Target: nucleotidyltransferase, a bacterial protein: MSRLTNILAKLRAHEVELRERGVVHVAVFGSVVRSEHRADSDVDLFVDLTPKVADDFFAYAGIAADLEQIVGQEVDVARRDRLRAHVRPSAEAQAVYAF
Starting antibody, heavy-chain then light-chain variable domain, each numbered sequentially: VH: DVQLQESGPSLVKPSQTLSLTCSVTGDASTIEYISWIRKFPGNRLEYMGYVSYEGGTFYNPSLKSRISITRDTSKNQYYLDLNSVTTEDTATYYCANAAGKYWGQGTLVTVSA VL: DIVLTQSPATLSVTPGNSVSLSCRASQSDDNPFHWYQQKSHESPRLLIKYAKRRASGIPSRFRGRGRGTRFRLSINSVETEDFGMYFCQQLSSSGVTFGGGTKLEIK

Backbone model:
Amino acid sequence: MSRLTNILAKLRAHEVELRERGVVHVAVFGSVVRSEHRADSDVDLFVDLTPKVADDFFAYAGIAADLEQIVGQEVDVARRDRLRAHVRPSAEAQAVYAF
Amino acid sequence: DVQLQESGPSLVKPSQTLSLTCSVTGDASTIEYISWIRKFPGNRLEYMGYVSYEGGTFYNPSLKSRISITRDTSKNQYYLDLNSVTTEDTATYYCANAAGKYWGQGTLVTVSA
Amino acid sequence: DIVLTQSPATLSVTPGNSVSLSCRASQSDDNPFHWYQQKSHESPRLLIKYAKRRASGIPSRFRGRGRGTRFRLSINSVETEDFGMYFCQQLSSSGVTFGGGTKLEIK
């Protein structure tokens, strides 16, 4: 089972709980998707959040904590709508959604 | 890779407003919230507050009447204003992303007559 | 609000020996808990995330453990670059709290 497939399976298993926290979508992107990662590299995730949750750092921080717990590895969580203009097209094109 | 850098005056007089800027450069795809933290002489850290990209804020209650954290998303700059400073506001001021992965180098601000 | 109490305030150690630092929270909850290291003239460095997970690039001699109200940071075989301040941090729905710090210094 690839690193990517394992990560997606873990995220999908927690979809209901994450949606209840205000997560609309979660996707893996970056080096893990491109198979350019090292064993110790962070897992890049982006999320779509409800507007209320997106404005609340403490809610966001709790979601980030839950995502790292679920994946069992260090994650870099970003909001998709805040990805920089030079990063976002590539990230969206390569992303693999868990949900 | 993301870099944060604080800038502003190193000396401020009592009763004035302390104004600092946090500039975010590099590949900042993960910077959605910026926090300000300060370290006092004697090595105590105090969380001052954050601003979200949308402008949502939280301020430490001990500072609430004096603090304002704002941003200019077009410049990737985030601002701290602390009003009516006293010598007790002498500290090293840091900006950091919410996850605590990226920190500025810190800037020492001395409040002295 | 949660109060984080770190002990001891100062810990003197000869390089090569191991140490353990304590952080106690005034309330039990499941909010994110982190450890930071700050060496002289440097910015804080994220050391341990979520009580137990080493941040990227942190040597295996650093280990975090605990939950609820009692947290510990262990440093196995302290090296000279490890001297400095150590802070615990917890996020809650009402804010962010740092502990008072433990100074790790050469004996």
């Amino acid at each position: 089972m690839s690193r990517l497939t394992n990560i997606l399976a873990k995220l999908r298993a927690h979809e209901v709980e994450l949606r209840e926290r205000g997560v609309v979508h979660v996707a893996v992107f970056g080096s893990v998707v491109r198979s350019e990662h090292r064993a110790d590299s962070d897992v890049d995730l982006f999320v779509d959040l409800t507007p209320k949750v997106a404005d609340d750092f403490f809610a966001y921080a709790g979601i980030a904590a839950d995502l790292e717990q679920i994946v069992g590895q260090e994650v870099d969580v970003a909001r998709r709508d805040r990805l920089r203009a030079h990063v976002r097209p590539s990230a969206e094109a390569q992303a693999v959604y868990a949900f | 890779d993301v870099q944060l850098q604080e800038s502003g005056p190193s000396l401020v007089k009592p009763s004035q407003t302390l104004s600092l800027t946090c500039s975010v450069t590099g590949d900042a795809s993960t910077i959605e919230y910026i926090s300000w933290i300060r370290k006092f002489p004697g090595n105590r850290l105090e969380y001052m507050g954050y601003v979200s990209y949308e402008g949502g804020t939280f301020y430490n209650p001990s500072l609430k009447s004096r603090i304002s954290i704002t941003r200019d998303t077009s410049k990737n700059q985030y601002y701290l204003d602390l009003n009516s400073v006293t010598t007790e506001d002498t500290a090293t001021y840091y900006c950091a992303n919410a996850a605590g992965k990226y920190w500025g180098q810190g800037t020492l601000v001395t409040v002295s007559a | 609000d949660i109060v984080l109490t770190q002990s001891p305030a100062t810990l003197s150690v000869t390089p090569g020996n191991s140490v353990s630092l304590s952080c106690r929270a005034s309330q039990s909850d499941d909010n994110p808990f982190h450890w930071y290291q700050q060496k002289s003239h440097e910015s804080p460095r994220l050391l341990i995330k979520y009580a137990k997970r080493r941040a990227s690039g942190i040597p295996s001699r650093f280990r975090g453990r605990g939950r609820g109200t009692r947290f510990r940071l262990s440093i196995n075989s302290v090296e000279t670059e490890d001297f400095g301040m150590y802070f615990c941090q917890q996020l809650s729905s009402s804010g962010v709290t740092f502990g008072g710090g433990t100074k790790l210094e050469i004996k």

The structures described here and the changes in binding reported for them are alike the output of computational models; none of them was measured.

### Design 1: heavy-chain Ala99→Trp

The first mutation, heavy-chain Ala99→Trp, was made in CDR-H3. The original alanine had no steady contact with the target, although its neighbour, heavy-chain Ala98, touched the target's Phe57.

For binding to the target, heavy-chain Ala99→Trp was predicted to be strongly beneficial, and the mutation was carried forward in the current lead. In the model, Trp99 lay against the target's Phe57, Tyr60, Ala61 and Ala64. Heavy-chain Asp27 and Thr30 also gained contact with the target's Arg84, while heavy-chain Lys101 lost its salt bridge to the target's Asp42. The likely reason for the gain is that a large aromatic side chain covered a mostly nonpolar patch that alanine was too small to reach.

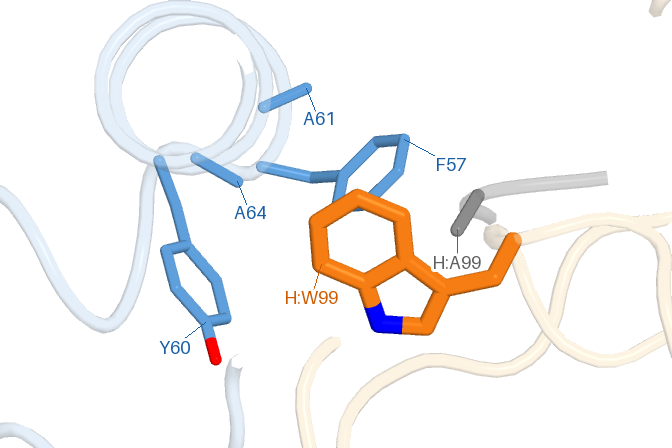
Heavy-chain Ala99→Trp, with the old side chain in gray, the new one in orange and the target's Phe57, Tyr60, Ala61 and Ala64 in blue. Only one of the repeated predictions is pictured each time, with dashes for its possible hydrogen bonds; a bond that most other predictions lack is treated as absent in the text.

### Design 2: heavy-chain Glu54→Ser + Trp99→Ala

This design combined heavy-chain Glu54→Ser in CDR-H2 with heavy-chain Trp99→Ala, which restored the original residue in CDR-H3. Glu54 formed a salt bridge with the target's Arg79 but also sat near two target acids, Asp55 and Asp81. Trp99 covered the target's Phe57, Tyr60, Ala61 and Ala64.

The pair left the predicted hold of the binder on the target far looser than that of the current lead, which was kept unchanged. Ser54 formed a hydrogen bond with the target's Asp55 in place of the salt bridge to Arg79, and Ala99 again had no steady contact. Loss of the tryptophan probably accounts for much of the drop, since the same exchange in the opposite direction had given a large predicted gain by itself. The share due to Glu54→Ser was not isolated.

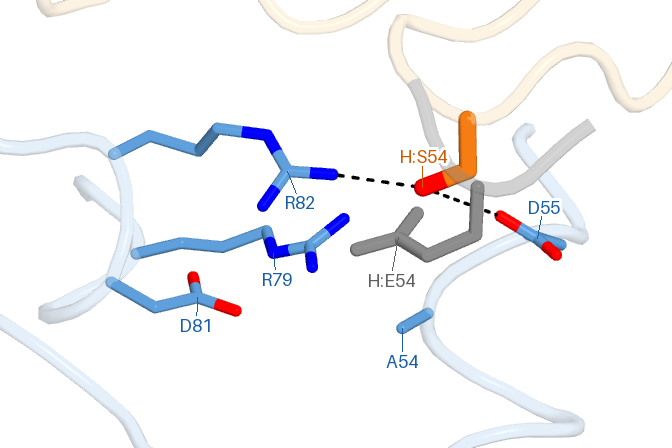
Heavy-chain Glu54→Ser, shown with the target's Ala54, Asp55, Arg79, Asp81 and Arg82.

### Design 3: light-chain Asn31→Ser

Light-chain Asn31→Ser exchanged one small polar residue for another in CDR-L1. Asn31 had no steady contact with the target.

Entry note: the light-chain Asn31→Ser variant of this binder was predicted to bind the target about as tightly as the current lead, and it was not carried forward. Ser31 made no steady contact either. The result fits a position that lies away from the modelled interface, where a modest change in side chain has little to act on.

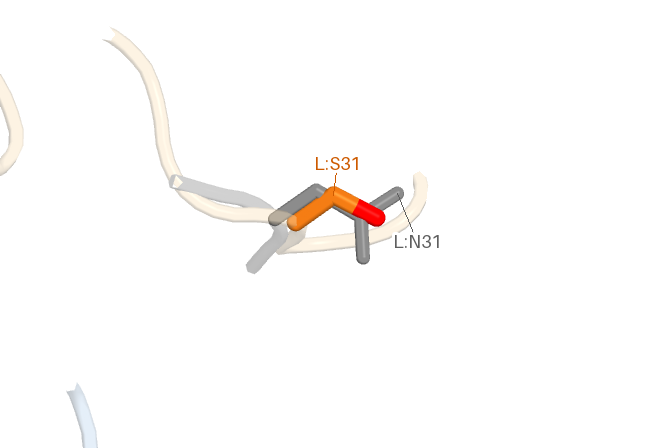
Light-chain Asn31→Ser, with no target residue close enough to be drawn.

### Design 4: heavy-chain Tyr50→Arg

Heavy-chain Tyr50→Arg replaced an aromatic residue of CDR-H2 with a positively charged one. The Tyr50 side chain formed hydrogen bonds to the backbone of the target's Asp55 and Phe57, and it rested against the side chains of the target's Phe57 and Phe58.

For binding to the target, heavy-chain Tyr50→Arg was predicted to be severely detrimental, and the current lead stood. The model could not place this variant on the target reliably, so no new contacts can be described for Arg50. A plausible reason is that a charged, flexible side chain was a poor substitute for an aromatic ring beside two phenylalanines, even with the acidic Asp55 close by.

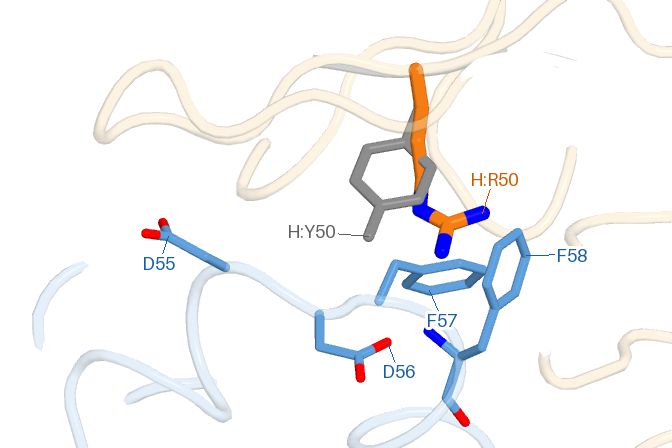
Heavy-chain Tyr50→Arg, with the variant laid onto the earlier design's pose beside the target's Asp55, Asp56, Phe57 and Phe58.

### Design 5: heavy-chain Ser52→Lys + Ala98→Trp

Two heavy-chain mutations were made together: Ser52→Lys in CDR-H2 and Ala98→Trp in CDR-H3. Ser52 formed a hydrogen bond with the target's Asp55, and Ala98 was in contact with the target's Phe57.

Relative to the current lead, the pair left the predicted hold of the binder on the target much looser, and neither mutation was retained. The binding pose was again too uncertain for contacts to be read. Both new side chains are much larger than those they replaced, and crowding is a possible cause, but the design does not show which of the two did the damage.

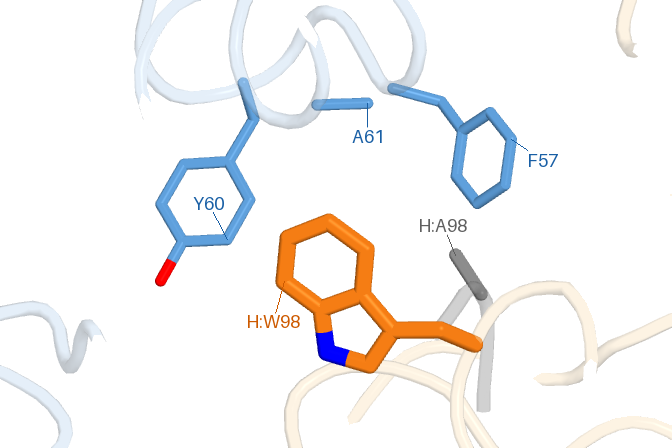
Heavy-chain Ala98→Trp, shown with the target's Phe57, Tyr60 and Ala61.

### Design 6: heavy-chain Trp99→Glu

Heavy-chain Trp99→Glu placed a negative charge where the tryptophan of CDR-H3 had been in contact with the target's Phe57, Tyr60, Ala61 and Ala64.

Entry note: the heavy-chain Trp99→Glu variant of this binder was predicted to bind the target less tightly than the current lead, which therefore kept its tryptophan. Glu99 still touched the target's Phe57, but contact with Tyr60, Ala61 and Ala64 was gone. Small gains elsewhere, such as light-chain Arg53 settling against the target's Glu68, did not make up for this. The likely reason is that a charged side chain is poorly suited to a largely nonpolar surface and covers less of it.

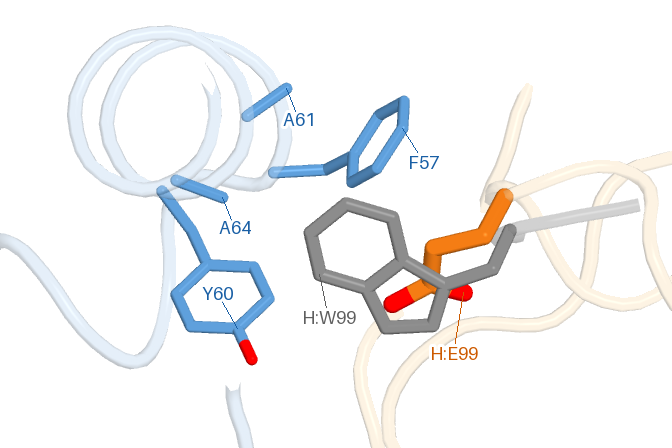
Heavy-chain Trp99→Glu, shown with the target's Phe57, Tyr60, Ala61 and Ala64.

### Design 7: light-chain Tyr50→Phe + Arg53→Asn

Both mutations fell in CDR-L2. Light-chain Tyr50 lay against the target's Ala65 and Glu68. Light-chain Arg53 formed salt bridges with four target acids, Asp42, Glu68, Glu74 and Asp76, and its side chain also made a hydrogen bond to the backbone of the target's Val75.

For binding to the target, light-chain Tyr50→Phe + Arg53→Asn was predicted to be strongly detrimental, and the current lead was unchanged. Phe50 kept its predecessor's contacts and added the target's Ala64, whereas Asn53 retained only a hydrogen bond to Glu68. The loss of a positive charge facing an acidic cluster is the more probable cause, although the two mutations were not tested apart.

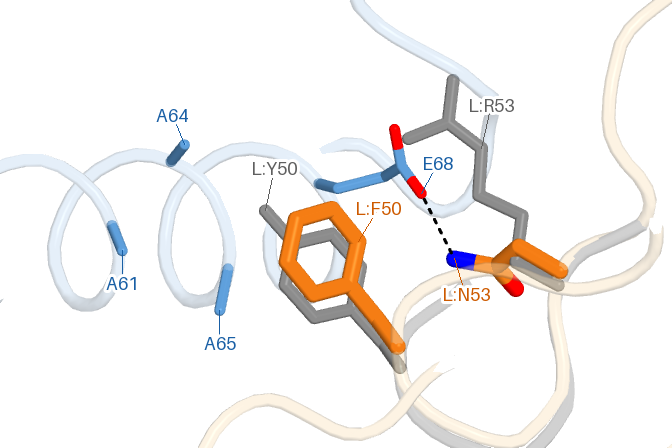
Light-chain Arg53→Asn and Tyr50→Phe, with the old binder laid onto the new pose beside the target's Ala61, Ala64, Ala65 and Glu68.

### Design 8: heavy-chain Phe58→Ile

Heavy-chain Phe58→Ile exchanged an aromatic residue of CDR-H2 for a branched aliphatic one. Phe58 was in contact with a single target residue, which is also a phenylalanine numbered 58.

This mutation left the binder with a far looser predicted hold on the target than the current lead had, and it was dropped. No reliable pose was obtained, so the contacts of Ile58 are unknown. Isoleucine is also hydrophobic, which suggests that the aromatic ring itself, or its size, mattered against the target's Phe58.

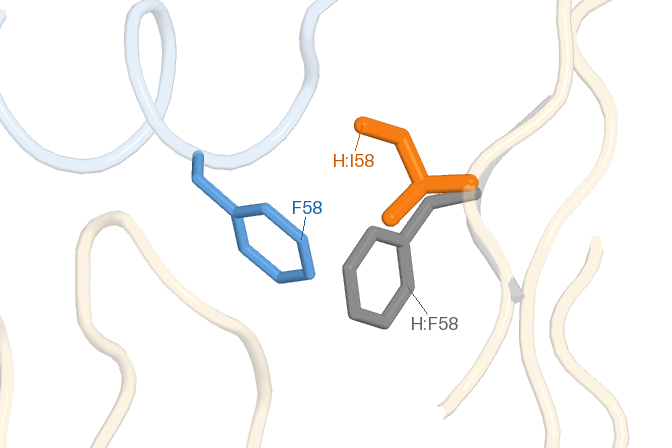
Heavy-chain Phe58→Ile, with the variant laid onto the earlier design's pose beside the target's Phe58.

### Design 9: heavy-chain Tyr33→Ile

Heavy-chain Tyr33→Ile was made in CDR-H1. The Tyr33 side chain formed hydrogen bonds to the backbone of the target's Ala54 and to Arg79, and it lay against the target's Ala54, Phe57 and Tyr60.

Entry note: the heavy-chain Tyr33→Ile variant of this binder was predicted to bind the target much less tightly than the current lead, so Tyr33 was kept. Ile33 touched only the target's Phe57. At a distance, light-chain Arg53 lost its salt bridges to the target's Asp42 and Asp76. Isoleucine offers neither an aromatic ring nor a polar group, and either lack could underlie the result.

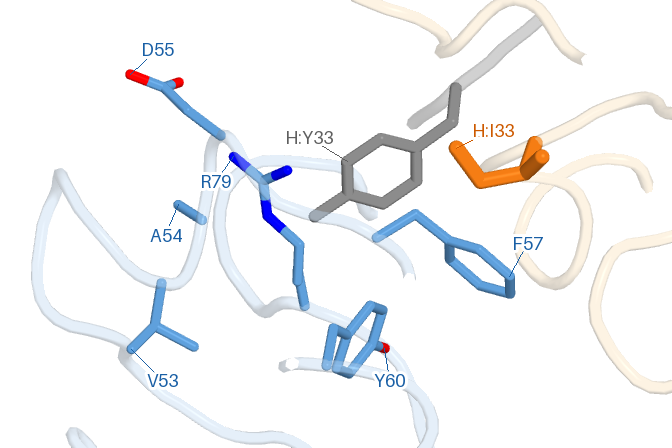
Heavy-chain Tyr33→Ile, shown with the target's Val53, Ala54, Asp55, Phe57, Tyr60 and Arg79.

### Design 10: heavy-chain Gly56→Asp + light-chain Ser92→Asp

One negative charge was added to each chain. Heavy-chain Gly56, in CDR-H2, only grazed the target's Asp55, and light-chain Ser92, in CDR-L3, had a similarly marginal contact with the target's Phe58.

For binding to the target, the pair was predicted to be highly detrimental, and neither mutation was carried forward. The whole pose shifted. Heavy-chain Asp56 had no steady contact, light-chain Asp92 still only grazed Phe58, and heavy-chain Asp27 lost its salt bridge to the target's Arg84. Repulsion between heavy-chain Asp56 and the target's Asp55 may have contributed, but the separate effects remain unknown.

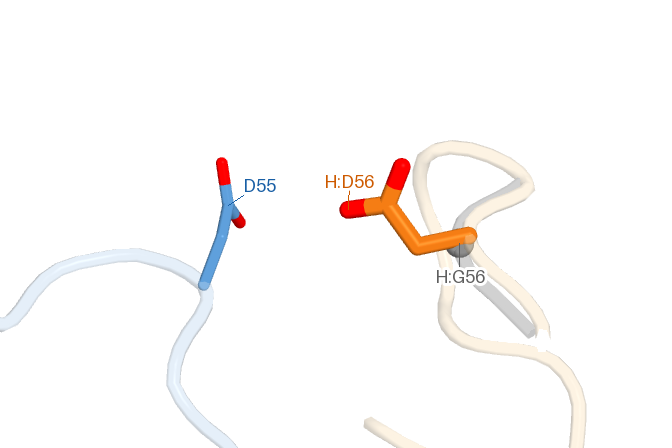
Heavy-chain Gly56→Asp, with the old binder laid onto the new pose beside the target's Asp55.

### Design 11: heavy-chain Tyr53→Trp + Trp99→Leu

Heavy-chain Tyr53, in CDR-H2, was in contact with the target's Arg82, and heavy-chain Trp99 covered the target's Phe57, Tyr60, Ala61 and Ala64. The first became tryptophan and the second leucine.

Against the current lead, the pair left the predicted hold on the target looser, and the lead was retained. Trp53 kept the contact with Arg82. Leu99 still touched Phe57, Tyr60 and Ala61 but no longer reached Ala64. Leucine is nonpolar but smaller than tryptophan, so reduced coverage at position 99 is a reasonable explanation, with the effect of Trp53 left unresolved.

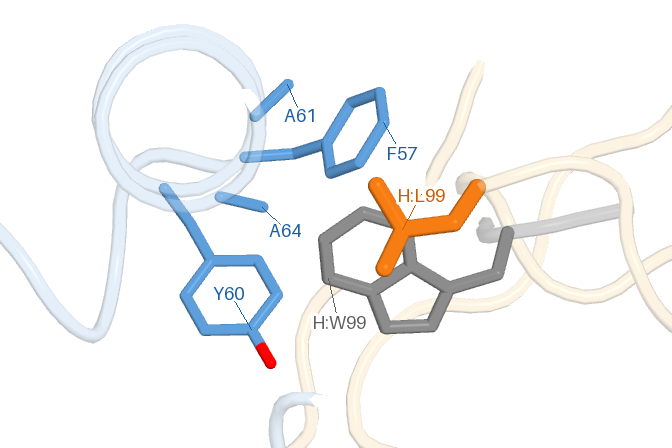
Heavy-chain Trp99→Leu, shown with the target's Phe57, Tyr60, Ala61 and Ala64.

### Design 12: heavy-chain Tyr33→Phe + light-chain Val96→Ser

Heavy-chain Tyr33 made the contacts described for Design 9, including hydrogen bonds to the backbone of the target's Ala54 and to Arg79. Light-chain Val96, in CDR-L3, rested against the target's Phe58.

Entry note: the variant of this binder with both mutations was predicted to bind the target more tightly than the current lead. Both were carried forward, alongside heavy-chain Trp99. Phe33 gave up the two hydrogen bonds but lay against the target's Asp55, Asp56, Phe57 and Tyr60. Ser96 stayed in contact with Phe58, which heavy-chain Tyr47 now touched as well. Retention of an aromatic ring at position 33 probably explains why phenylalanine was tolerated where isoleucine was not. The contacts do not show which mutation produced the gain.

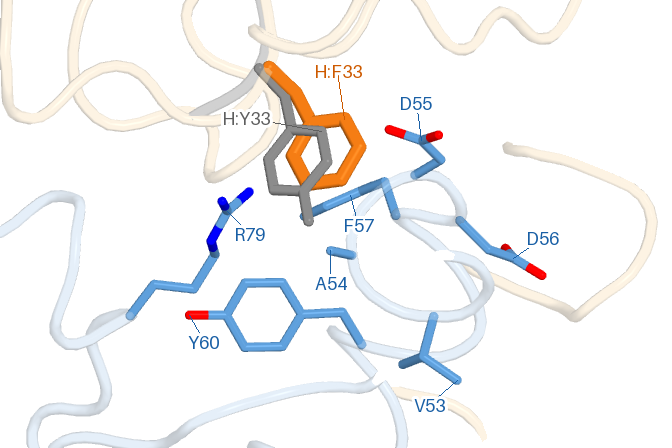
Heavy-chain Tyr33→Phe, shown with the target's Val53, Ala54, Asp55, Asp56, Phe57, Tyr60 and Arg79.

### Design 13: heavy-chain Tyr53→Gly + light-chain Gly95→Asp

Heavy-chain Tyr53 lay against the target's Arg82, while light-chain Gly95, in CDR-L3, made only marginal contact with the target's Phe58. The first lost its side chain and the second gained an acidic one.

For binding to the target, the pair was predicted to be detrimental, and the current lead stood. Heavy-chain Gly53 had almost no contact with Arg82, and light-chain Asp95 touched Phe58 no more than glycine had. Heavy-chain Glu54 gained a salt bridge to Arg82, evidently without full compensation. Loss of the tyrosine side chain is a likely contributor, but the added charge cannot be excluded.

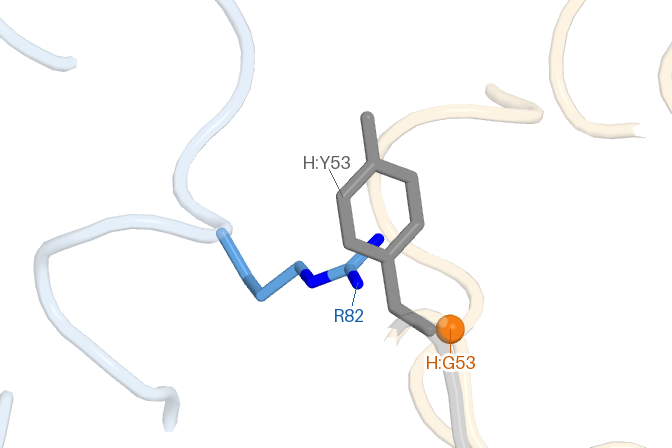
Heavy-chain Tyr53→Gly, shown with the target's Arg82.

### Design 14: light-chain Ser93→Leu + Ser96→Ala

Both mutations were in CDR-L3, near the target's Phe58. Light-chain Ser93 was at the margin of contact with that residue, and light-chain Ser96 lay against it.

The pair left the predicted hold of the binder on the target much as it was in the current lead, and it was not adopted. Leu93 remained marginal and Ala96 kept the contact with Phe58, although heavy-chain Tyr47 lost its own. The near-identical contacts of the two new side chains are consistent with the absence of a clear change.

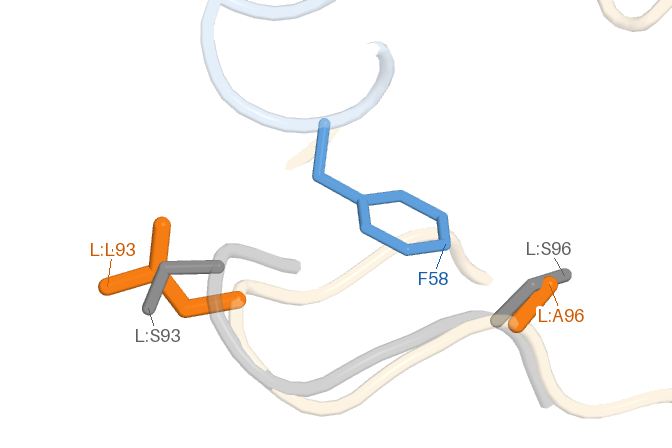
Light-chain Ser96→Ala and Ser93→Leu, shown with the target's Phe58.

### Design 15: light-chain Pro32→Tyr

Light-chain Pro32→Tyr introduced a larger, aromatic residue in CDR-L1. Pro32 was in contact with the target's Ala61.

Entry note: the light-chain Pro32→Tyr variant of this binder was predicted to bind the target about as tightly as the current lead, which kept its proline. Tyr32 touched the target's Gly62 and Ala65 instead of Ala61. One small set of contacts was exchanged for another, which may be why the added size brought no predicted benefit.

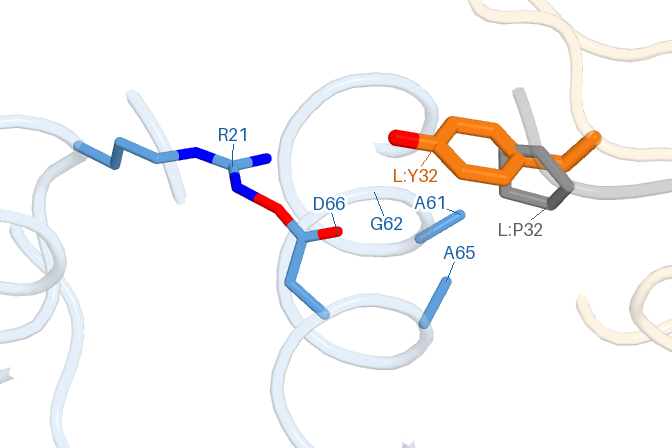
Light-chain Pro32→Tyr, shown with the target's Arg21, Ala61, Gly62, Ala65 and Asp66.

### Design 16: heavy-chain Tyr53→Glu + Phe58→Leu

Both mutations were in CDR-H2. Heavy-chain Tyr53 was in contact with the target's Arg82, and heavy-chain Phe58 with the target's Phe58.

For binding to the target, the pair was predicted to be detrimental, and neither mutation was kept. Glu53 formed a salt bridge with Arg82, and Leu58 still touched the target's Phe58. Heavy-chain Glu32, however, lost its contacts with the target's Tyr60. The new salt bridge was not enough to offset the other changes; loss of the aromatic ring at position 58 may have played a part, but the two effects were not separated.

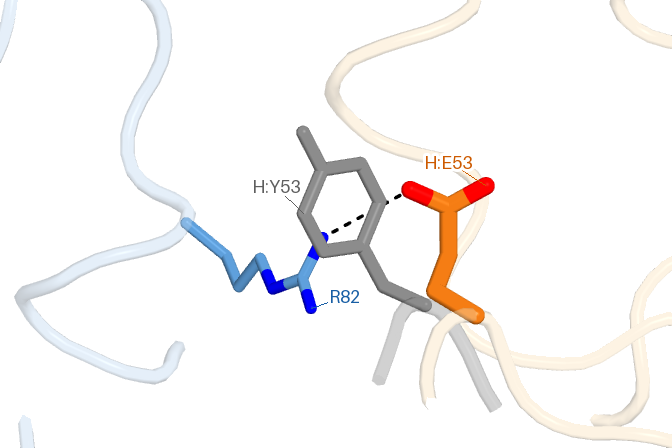
Heavy-chain Tyr53→Glu, shown with the target's Arg82.

### Final design

The best design overall was Design 12, which carries heavy-chain Ala99→Trp, heavy-chain Tyr33→Phe and light-chain Val96→Ser. It was predicted to bind far more tightly than the starting antibody.

Final sequence, heavy-chain then light-chain: VH: DVQLQESGPSLVKPSQTLSLTCSVTGDASTIEFISWIRKFPGNRLEYMGYVSYEGGTFYNPSLKSRISITRDTSKNQYYLDLNSVTTEDTATYYCANAWGKYWGQGTLVTVSA VL: DIVLTQSPATLSVTPGNSVSLSCRASQSDDNPFHWYQQKSHESPRLLIKYAKRRASGIPSRFRGRGRGTRFRLSINSVETEDFGMYFCQQLSSSGSTFGGGTKLEIK

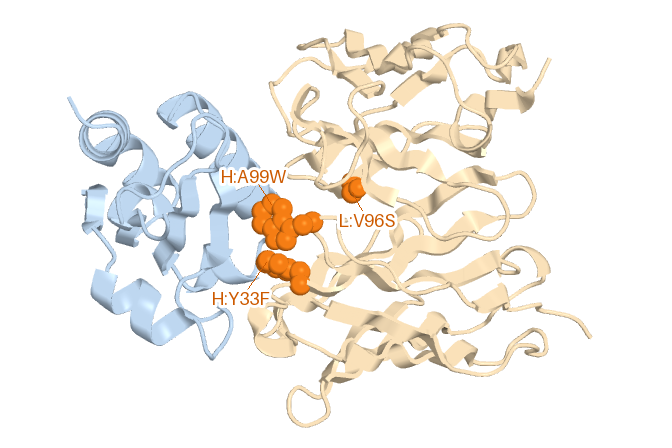
The whole final complex, with the target in pale blue, the binder in pale orange and the side chains that differ from the start as orange spheres.

### What this target wants from a binder

The predictions favored a heavy chain that presents aromatic side chains to the target's Phe57, Phe58 and Tyr60. Position 99 carried the clearest lesson: tryptophan was favored over alanine and glutamate, and leucine also fell short, though only in a paired design. Position 33 favored an aromatic residue, with phenylalanine acceptable and isoleucine very poor. Tyrosine was preferred to arginine at position 50. At position 58, phenylalanine was strongly preferred to isoleucine, and leucine did no better in a pair.

Charge needs to be matched to location. Light-chain Arg53 faced the target's Asp42, Glu68, Glu74 and Asp76, and a positive side chain appears valuable there, although its replacement was tested only alongside a second mutation. Near the target's Asp55, an added acid at heavy-chain position 56 is best avoided, with the same reservation. Heavy-chain Tyr53, beside the target's Arg82, was never bettered by tryptophan, glycine or glutamate, but each of these was also paired.

The light-chain positions 31, 32 and 96 looked more permissive, and are reasonable places for changes made for other purposes. Bulky replacements at heavy-chain positions 52 and 98 together are best avoided, since that pair cost the model its confidence in the pose.